Side-chain edits in a minibinder against Butyrivibrio lysophospholipase L1

The chemical problem at this site on Butyrivibrio lysophospholipase L1 was its mixed surface. Loops presented tyrosine rings and aliphatic side chains among serines, asparagines, charged groups and exposed backbone. A binder had to cover the greasy parts while giving any polar groups it buried a substitute for water.

The target sequence: MKKIYAFGDSNTYGFDPRIGGVGRYPKNIRWTGVIDLMHEYEVNNQGYNGLSIPYSDSSIASIGRSIKEYSPDMILIMIGSNDLLNMSPASCENVGIRLRHFLLTLCDCIPEHVQRMVLVAPPKMSLGDWTDSVIVNESHKFGTVYEAIASEKGLTFLNACEWDLPLCYDGVHLTEEAHLHFAEKIISFAY

The 65-residue starting binder: MTKKEAYRAFQKAKQELLEEAPEEFLERFGSDDSDDDDDDDDTDKAFERFLSEHFGDDFLDLLKQ

Predicted starting complex, target first:
């Protein structure tokens, strides 16, 4: 059974923004759980609601150690949406600066794992309770910015920004349908 | 404190703990989907318990409204 380490934020965690719910999609709906339940892959879900790109050398080194201890066959990294949401003004180029530093430092910590790393550009955002037109327009650049960074570092790249993933009313979080579609894309790639 | 303010404080505390004490963060709050667990492993639930210890149960109740 192959092992996947999935590092990210609320869209990796499986956050369900619907009012009155438990706040997380069930395992058979969130994309990491769908893949895990196929019993061909074990998925270590390291998604954290609200998390921005780690920036300290110590946090990045500790994530590297966590990856080494898990000893995965594939490492999925999808993060940067919260950076875009929280910076003023929103700038995908500036998210890219943070991402480049994170990946450079992580790759230096775990050079033996670089060939297993897959950079995933986050989904485009839509207008919703958490977004405005500037944030949405900048989120459309995730694919181009992240692809350039993956090329510089020789990382495998997946462009979720192009997967037409339906979002919840907040304009940020994946719907149930989007989680299932995301899982299909990862499975298709991993095959 | 409003629900929105509580949510942002919760998320900010999470980031700060990762950056200031990353080994503790990963040891206490890391989860994975690989086990036969029903739905008991939840990184945010573990972190909610940690924050309840520091901010009190009223803060946690506000987050869950």
């Amino acid at each position: 059974m192959k092992k996947i380490y999935a590092f990210g934020d609320s869209n990796t965690y499986g956050f369900d923004p619907r009012i009155g719910g438990v706040g997380r999609y069930p395992k058979n709906i969130r994309w990491t759980g769908v893949i895990d339940l196929m019993h061909e892959y074990e998925v270590n879900n390291q998604g954290y609601n609200g998390l921005s790109i780690p920036y300290s050398d110590s946090s990045i080194a500790s994530i590297g150690r966590s990856i080494k201890e898990y000893s995965p066959d594939m490492i999925l990294i999808m993060i940067g949406s919260n950076d875009l949401l929280n910076m003023s003004p929103a700038s995908c180029e500036n998210v890219g600066i943070r991402l480049r530093h994170f990946l450079l430092t992580l790759c230096d910590c775990i050079p033996e794992h670089v060939q297993r790393m897959v950079l995933v550009a986050p989904p485009k955002m839509s207008l919703g309770d958490w977004t405005d037109s500037v944030i949405v327009n900048e989120s459309h650049k995730f694919g181009t910015v992240y692809e350039a960074i993956a090329s510089e570092k020789g990382l495998t790249f997946l462009n979720a920004c192009e997967w037409d993933l339906p979002l919840c009313y907040d304009g940020v979080h994946l719907t149930e349908e989007a989680h299932l579609h995301f899982a299909e894309k990862i499975i298709s790639f991993a095959y | 404190m409003t629900k929105k303010e509580a949510y942002r404080a919760f998320q900010k505390a999470k980031q700060e703990l990762l950056e200031e004490a990353p080994e503790e963060f990963l040891e206490r709050f890391g989860s994975d989907d690989s086990d036969d667990d029903d739905d008991d492993d939840d990184t945010d639930k573990a972190f909610e318990r940690f924050l309840s210890e520091h901010f009190g149960d009223d803060f946690l109740d506000l987050l869950k409204q």

All structures and binding changes here were computed, with a structure prediction model judging each interface, and none was measured. Each mutant was compared with the working design, meaning the best one up to that point.

Changing glutamate 19 to aspartate was flagged as probably binding far more loosely than the starting design. In the binder's first helix, Glu19 had rested against the target's Pro54 and Tyr55, hydrogen bonding to the backbone of Tyr55 and Ser56 and the side chains of Ser56 and Ser59. The mutant could not be placed reliably. Aspartate kept the charge but was one methylene shorter, which may have put those partners out of reach.

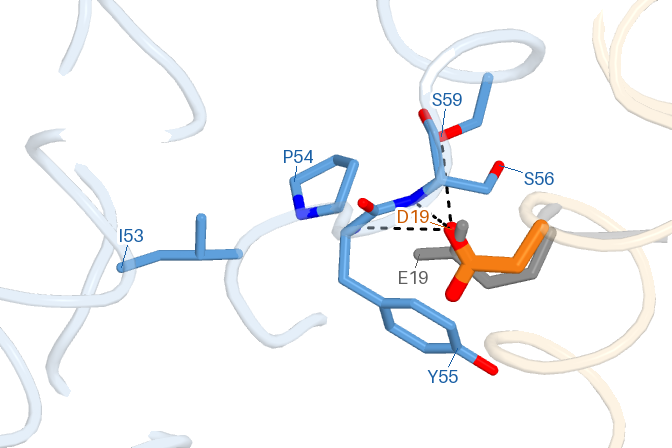
Binder glutamate 19 to aspartate near target Pro54, Tyr55, Ser56 and Ser59, with the old side chain gray, the new one orange and target residues blue. Each close-up shows one of several predicted models, with close polar atoms joined by dashes; only those that persist from model to model count as bonds in the text.

Per the model, phenylalanine 47 to tyrosine probably enhanced recognition of the target. In the third helix, phenylalanine had made no consistent contact, whereas tyrosine lay against the target's Tyr13 and Val22. The binder also shifted: its Tyr7 gained contacts with the target's Phe15 and Gly21 backbone, while its Asp33 lost a salt bridge to the target's Arg30. The hydroxyl may have favored a better seating, so the gain could not be assigned to the ring contacts alone. This mutant became the working design.

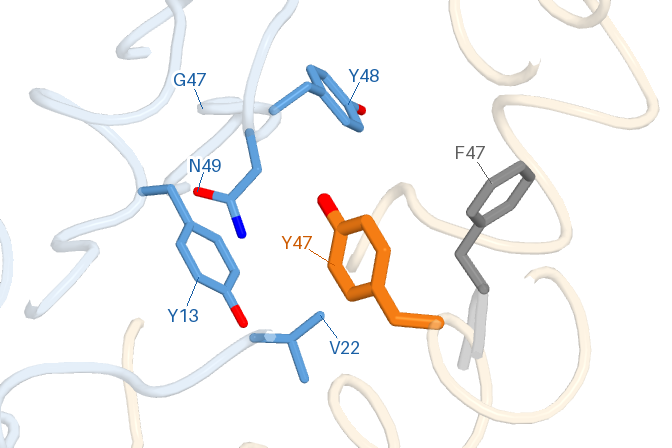
Binder phenylalanine 47 to tyrosine, with target Tyr13, Val22, Tyr48 and Asn49.

Predicted binding deteriorated sharply after phenylalanine 25 to aspartate. Phe25, in the binder's second helix, had leaned on the target's Tyr48, and the mutant gave no trustworthy arrangement. A small carboxylate was presumably a poor replacement for a ring, offering little nonpolar surface and being costly to strip of water.

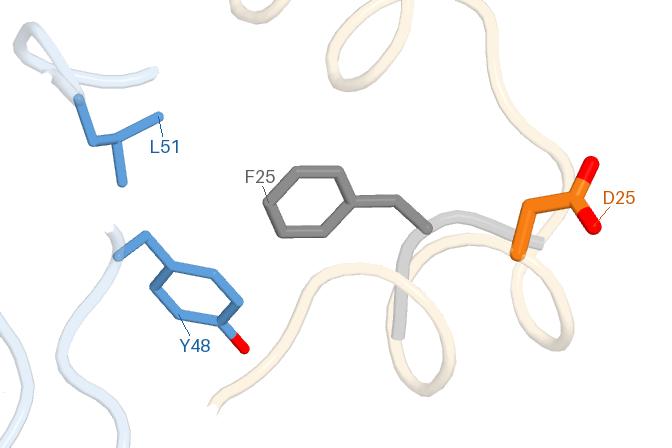
Binder phenylalanine 25 to aspartate, with target Tyr48 and Leu51.

Aspartate 32 to threonine came out as probably indistinguishable from the working design. Neither residue at this binder loop position held a lasting contact with the target, which likely explained the indifference. The neighboring Asp33 regained its salt bridge to the target's Arg30, but the edit was not kept.

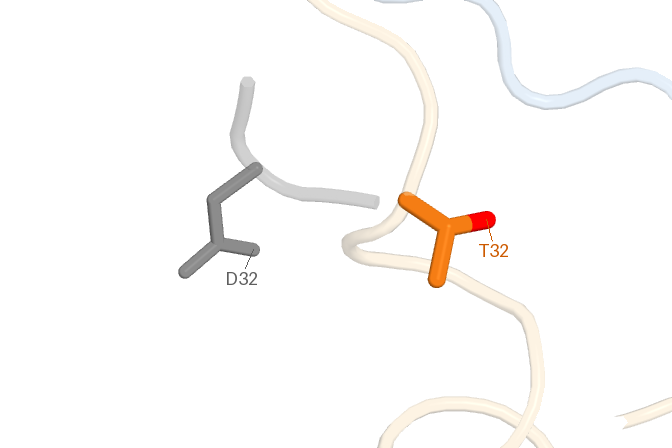
Binder aspartate 32 to threonine, with the old binder laid onto the new pose and no target residue close enough to draw.

According to the model, aspartate 44 to isoleucine probably improved recognition. This third-helix aspartate had hydrogen bonded to the target's Asn49 at the start, but in the working design it only grazed the target's Tyr13 and Val22. Isoleucine settled against Val22, plausibly replacing an underused charge with a useful hydrophobic contact. The edit was carried forward alongside Tyr47.

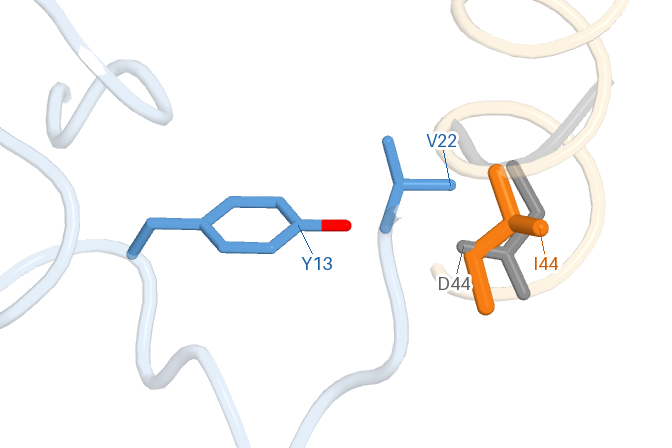
Binder aspartate 44 to isoleucine, with target Tyr13 and Val22.

After glutamate 19 to tyrosine, computed binding fell steeply. The ring touched the target's Tyr55 and Ser56 but reproduced none of glutamate's hydrogen bonds, and the binder's Leu18 lost contact with the target's Leu51. Aromatic bulk apparently could not substitute for a group that satisfied several polar partners at once.

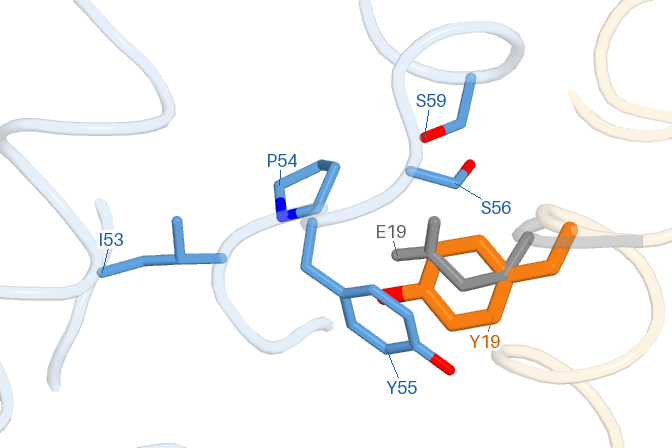
Binder glutamate 19 to tyrosine, with target Pro54, Tyr55, Ser56 and Ser59.

The prediction for aspartate 37 to proline was essentially level with the working design. Asp37, at the start of the binder's third helix, had hydrogen bonded to the backbone of the target's Lys27. Proline made no stable contact, and the binder's Asp35 lost its links to the target's Lys27 and Arg30. Those interactions seemed dispensable, and proline is often tolerated where a helix begins. The working design kept aspartate.

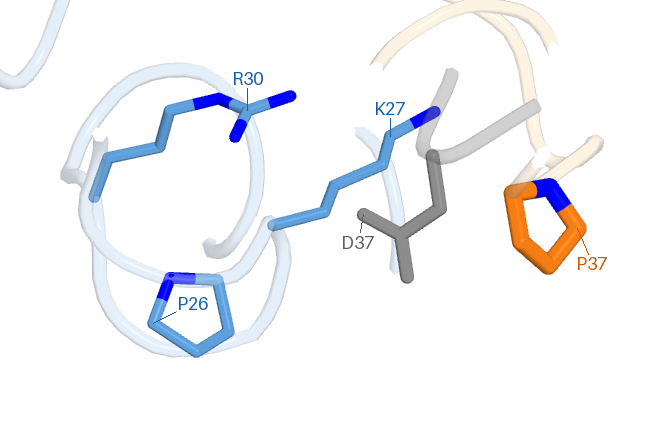
Binder aspartate 37 to proline, with target Pro26, Lys27 and Arg30.

In the model, glutamine 11 to phenylalanine probably left recognition intact. This first-helix glutamine had sat against the target's Gly50 and hydrogen bonded to its Asn86. Phenylalanine gave up that bond but covered both Asn49 and Gly50, while the binder's Arg8 gained contact with the target's Trp130. The extra packing may have offset the loss, and the edit was not adopted.

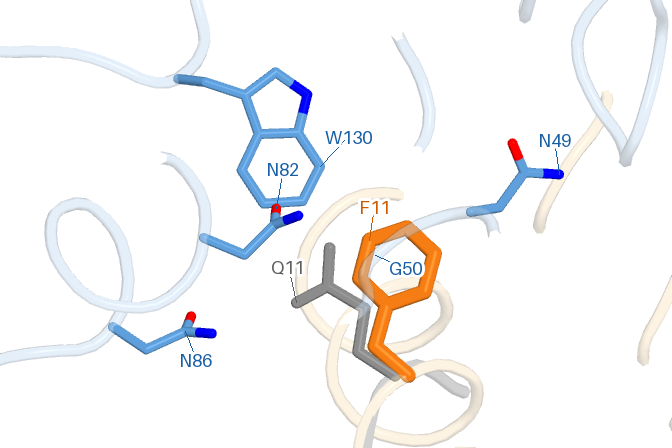
Binder glutamine 11 to phenylalanine, with target Asn49, Gly50, Asn86 and Trp130.

Modelled binding became much weaker after glutamate 48 to methionine. The third-helix glutamate had only brushed the target's Val22, and methionine made fuller contact with it. However, the binder's Phe10 lost its own contact with Val22, and its Tyr7 came away from the target's Phe15 and Gly21. The new hydrophobic contact seemed to come at the expense of more valuable ones.

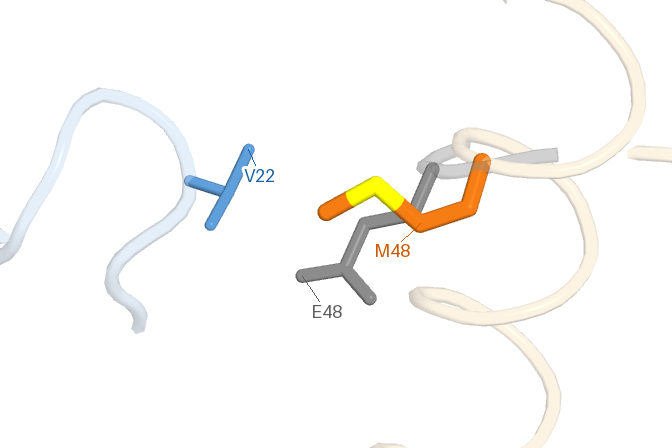
Binder glutamate 48 to methionine, with target Val22.

Glutamate 19 to asparagine was flagged as probably looser than the working design. The amide preserved the hydrogen bonds to the target's Tyr55, Ser56 and Ser59, and packed on Tyr55 and Ser56, though no longer on Pro54. With so much retained, the contacts explained the decline only partly. A shorter, neutral side chain may have made the same bonds less favorably.

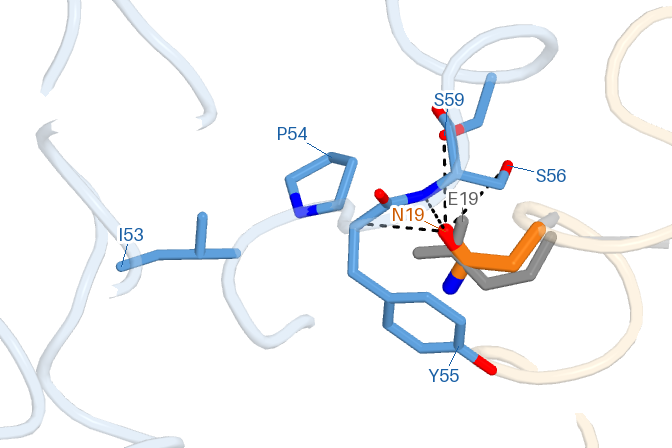
Binder glutamate 19 to asparagine, with target Pro54, Tyr55, Ser56 and Ser59.

Going by the model, aspartate 35 to asparagine probably made little difference to recognition. Asp35 in the binder's loop had formed a salt bridge with the target's Arg30 and hydrogen bonds with its Lys27, Thr32, Gly33 and Val43. Asparagine merely skimmed the surface, but the binder's Ser31 and Asp33 found new hydrogen bonds. The loop appeared able to trade one set of partners for another. The working design stayed unchanged.

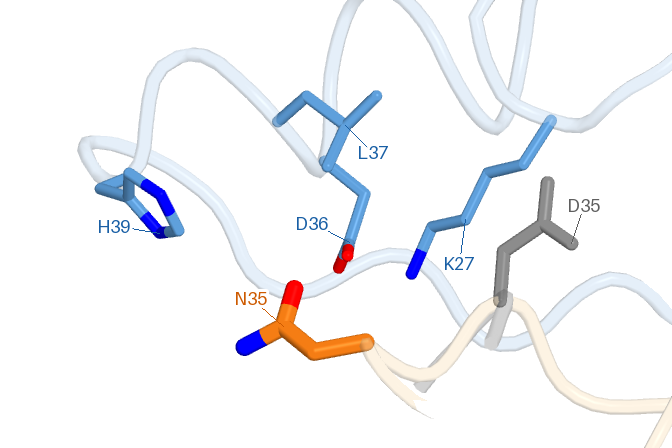
Binder aspartate 35 to asparagine, with the old binder laid onto the new pose, near target Lys27, Asp36 and His39.

Predicted binding declined when glutamate 19 to aspartate was tried again, now with Ile44 and Tyr47 present. This time the mutant could be placed, and aspartate only grazed the target's Tyr55, Ser56, Ser58 and Ser59, without glutamate's hydrogen bonds. The binder's Leu18 also slipped off the target's Leu51. This supported the inference that the right charge needed the right reach.

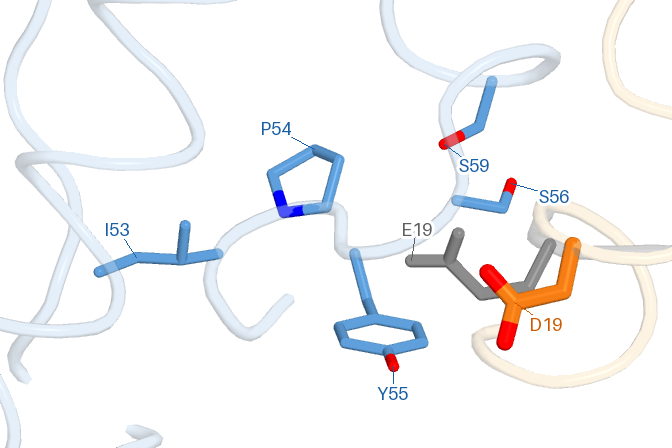
Binder glutamate 19 to aspartate in the updated design, with target Pro54, Tyr55, Ser56 and Ser59.

Leucine 18 to glycine was predicted to bind far more loosely than the working design. Leu18 in the binder's first helix had nestled against the target's Leu51, Pro54 and Ser59, and without it no dependable complex emerged. Glycine removed that nonpolar packing and may also have weakened the helix carrying Glu19, two effects this mutant could not separate.

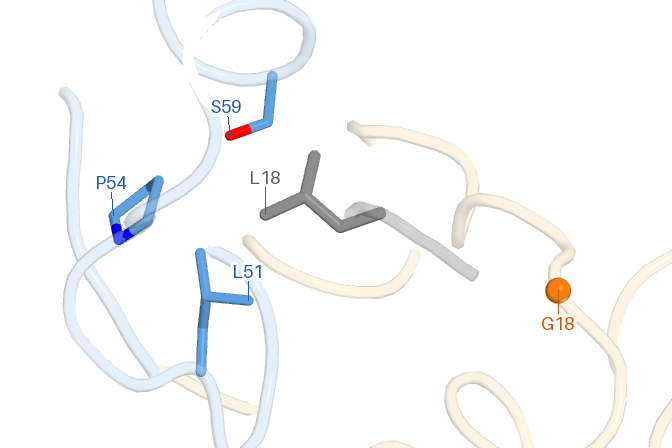
Binder leucine 18 to glycine, with the mutant laid onto the earlier design's pose, near target Leu51, Pro54 and Ser59.

Per the model, glutamine 11 to leucine probably impaired recognition severely. Leucine still touched the target's Gly50 but lost the hydrogen bond to its Asn86, and the binder's Tyr7 let go of the target's Phe15 and Gly21. The missing Asn86 bond was an insufficient explanation, since phenylalanine had lacked it too. Leucine may have failed to supply the ring's compensating packing while also unsettling Tyr7.

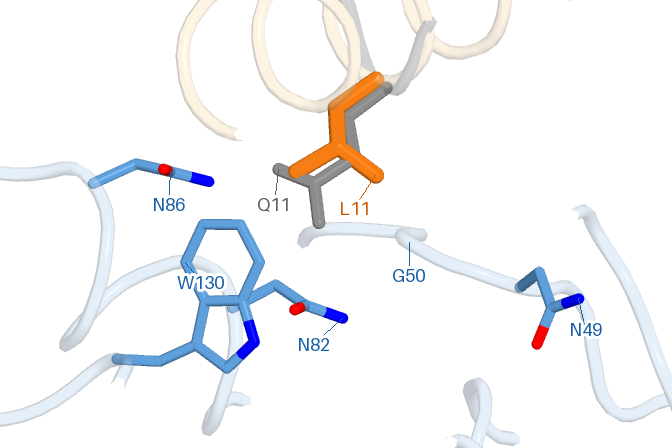
Binder glutamine 11 to leucine, with target Asn49, Gly50, Asn86 and Trp130.

Computed binding dropped heavily after glutamate 19 to arginine. Arginine touched the target's Tyr55 but made none of glutamate's hydrogen bonds. A long cationic donor was presumably mismatched to backbone amides and serine hydroxyls that had been served by an acceptor.

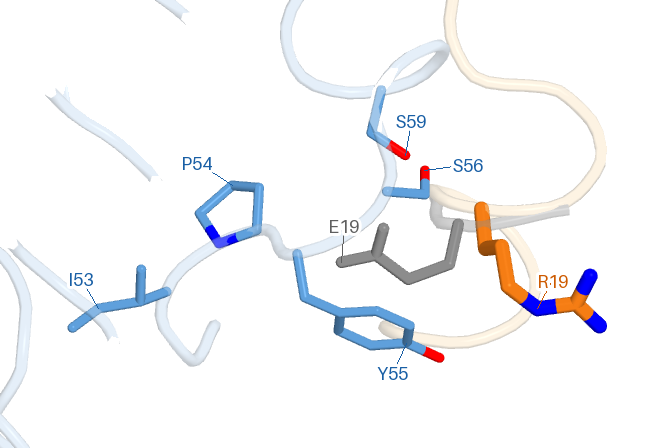
Binder glutamate 19 to arginine, with target Pro54, Tyr55, Ser56 and Ser59.

The best design overall combined phenylalanine 47 to tyrosine with aspartate 44 to isoleucine. It had a confidently modelled interface and was predicted to bind far better than the starting binder.

Its sequence: MTKKEAYRAFQKAKQELLEEAPEEFLERFGSDDSDDDDDDDDTIKAYERFLSEHFGDDFLDLLKQ

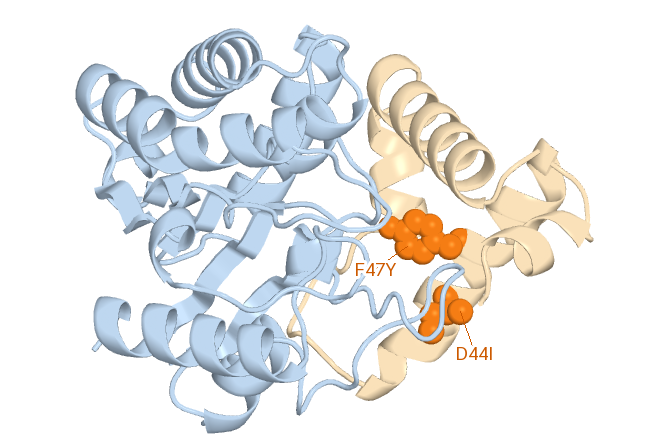
The final complex, with the target pale blue, the binder pale orange and the changed side chains, Ile44 and Tyr47, as orange spheres.

Taken together, the predictions favored a binder anchored by Glu19, whose carboxylate reached the target's Tyr55 backbone, Ser56 and Ser59. Shorter, aromatic and positive replacements all fared worse. They also favored nonpolar bulk nearby, with the binder's Leu18 on the target's Leu51 and Pro54, and its Phe25 on the target's Tyr48. At the target's Tyr13 and Val22 patch, they preferred tyrosine at binder position 47, which in the final model also hydrogen bonded to the target's Asn49 backbone, and isoleucine at position 44.

Binder position 11 accepted glutamine or phenylalanine, and the aspartates at 32, 35 and 37 each tolerated the replacement tried. The predictions argued against stripping the side chain from position 18, putting an acid at 25, or adding hydrophobicity indiscriminately. Leucine at 11 and methionine at 48 were both heavily disfavored, and both pulled the binder's Tyr7 away from the target's Phe15 and Gly21, which suggested those contacts were worth protecting.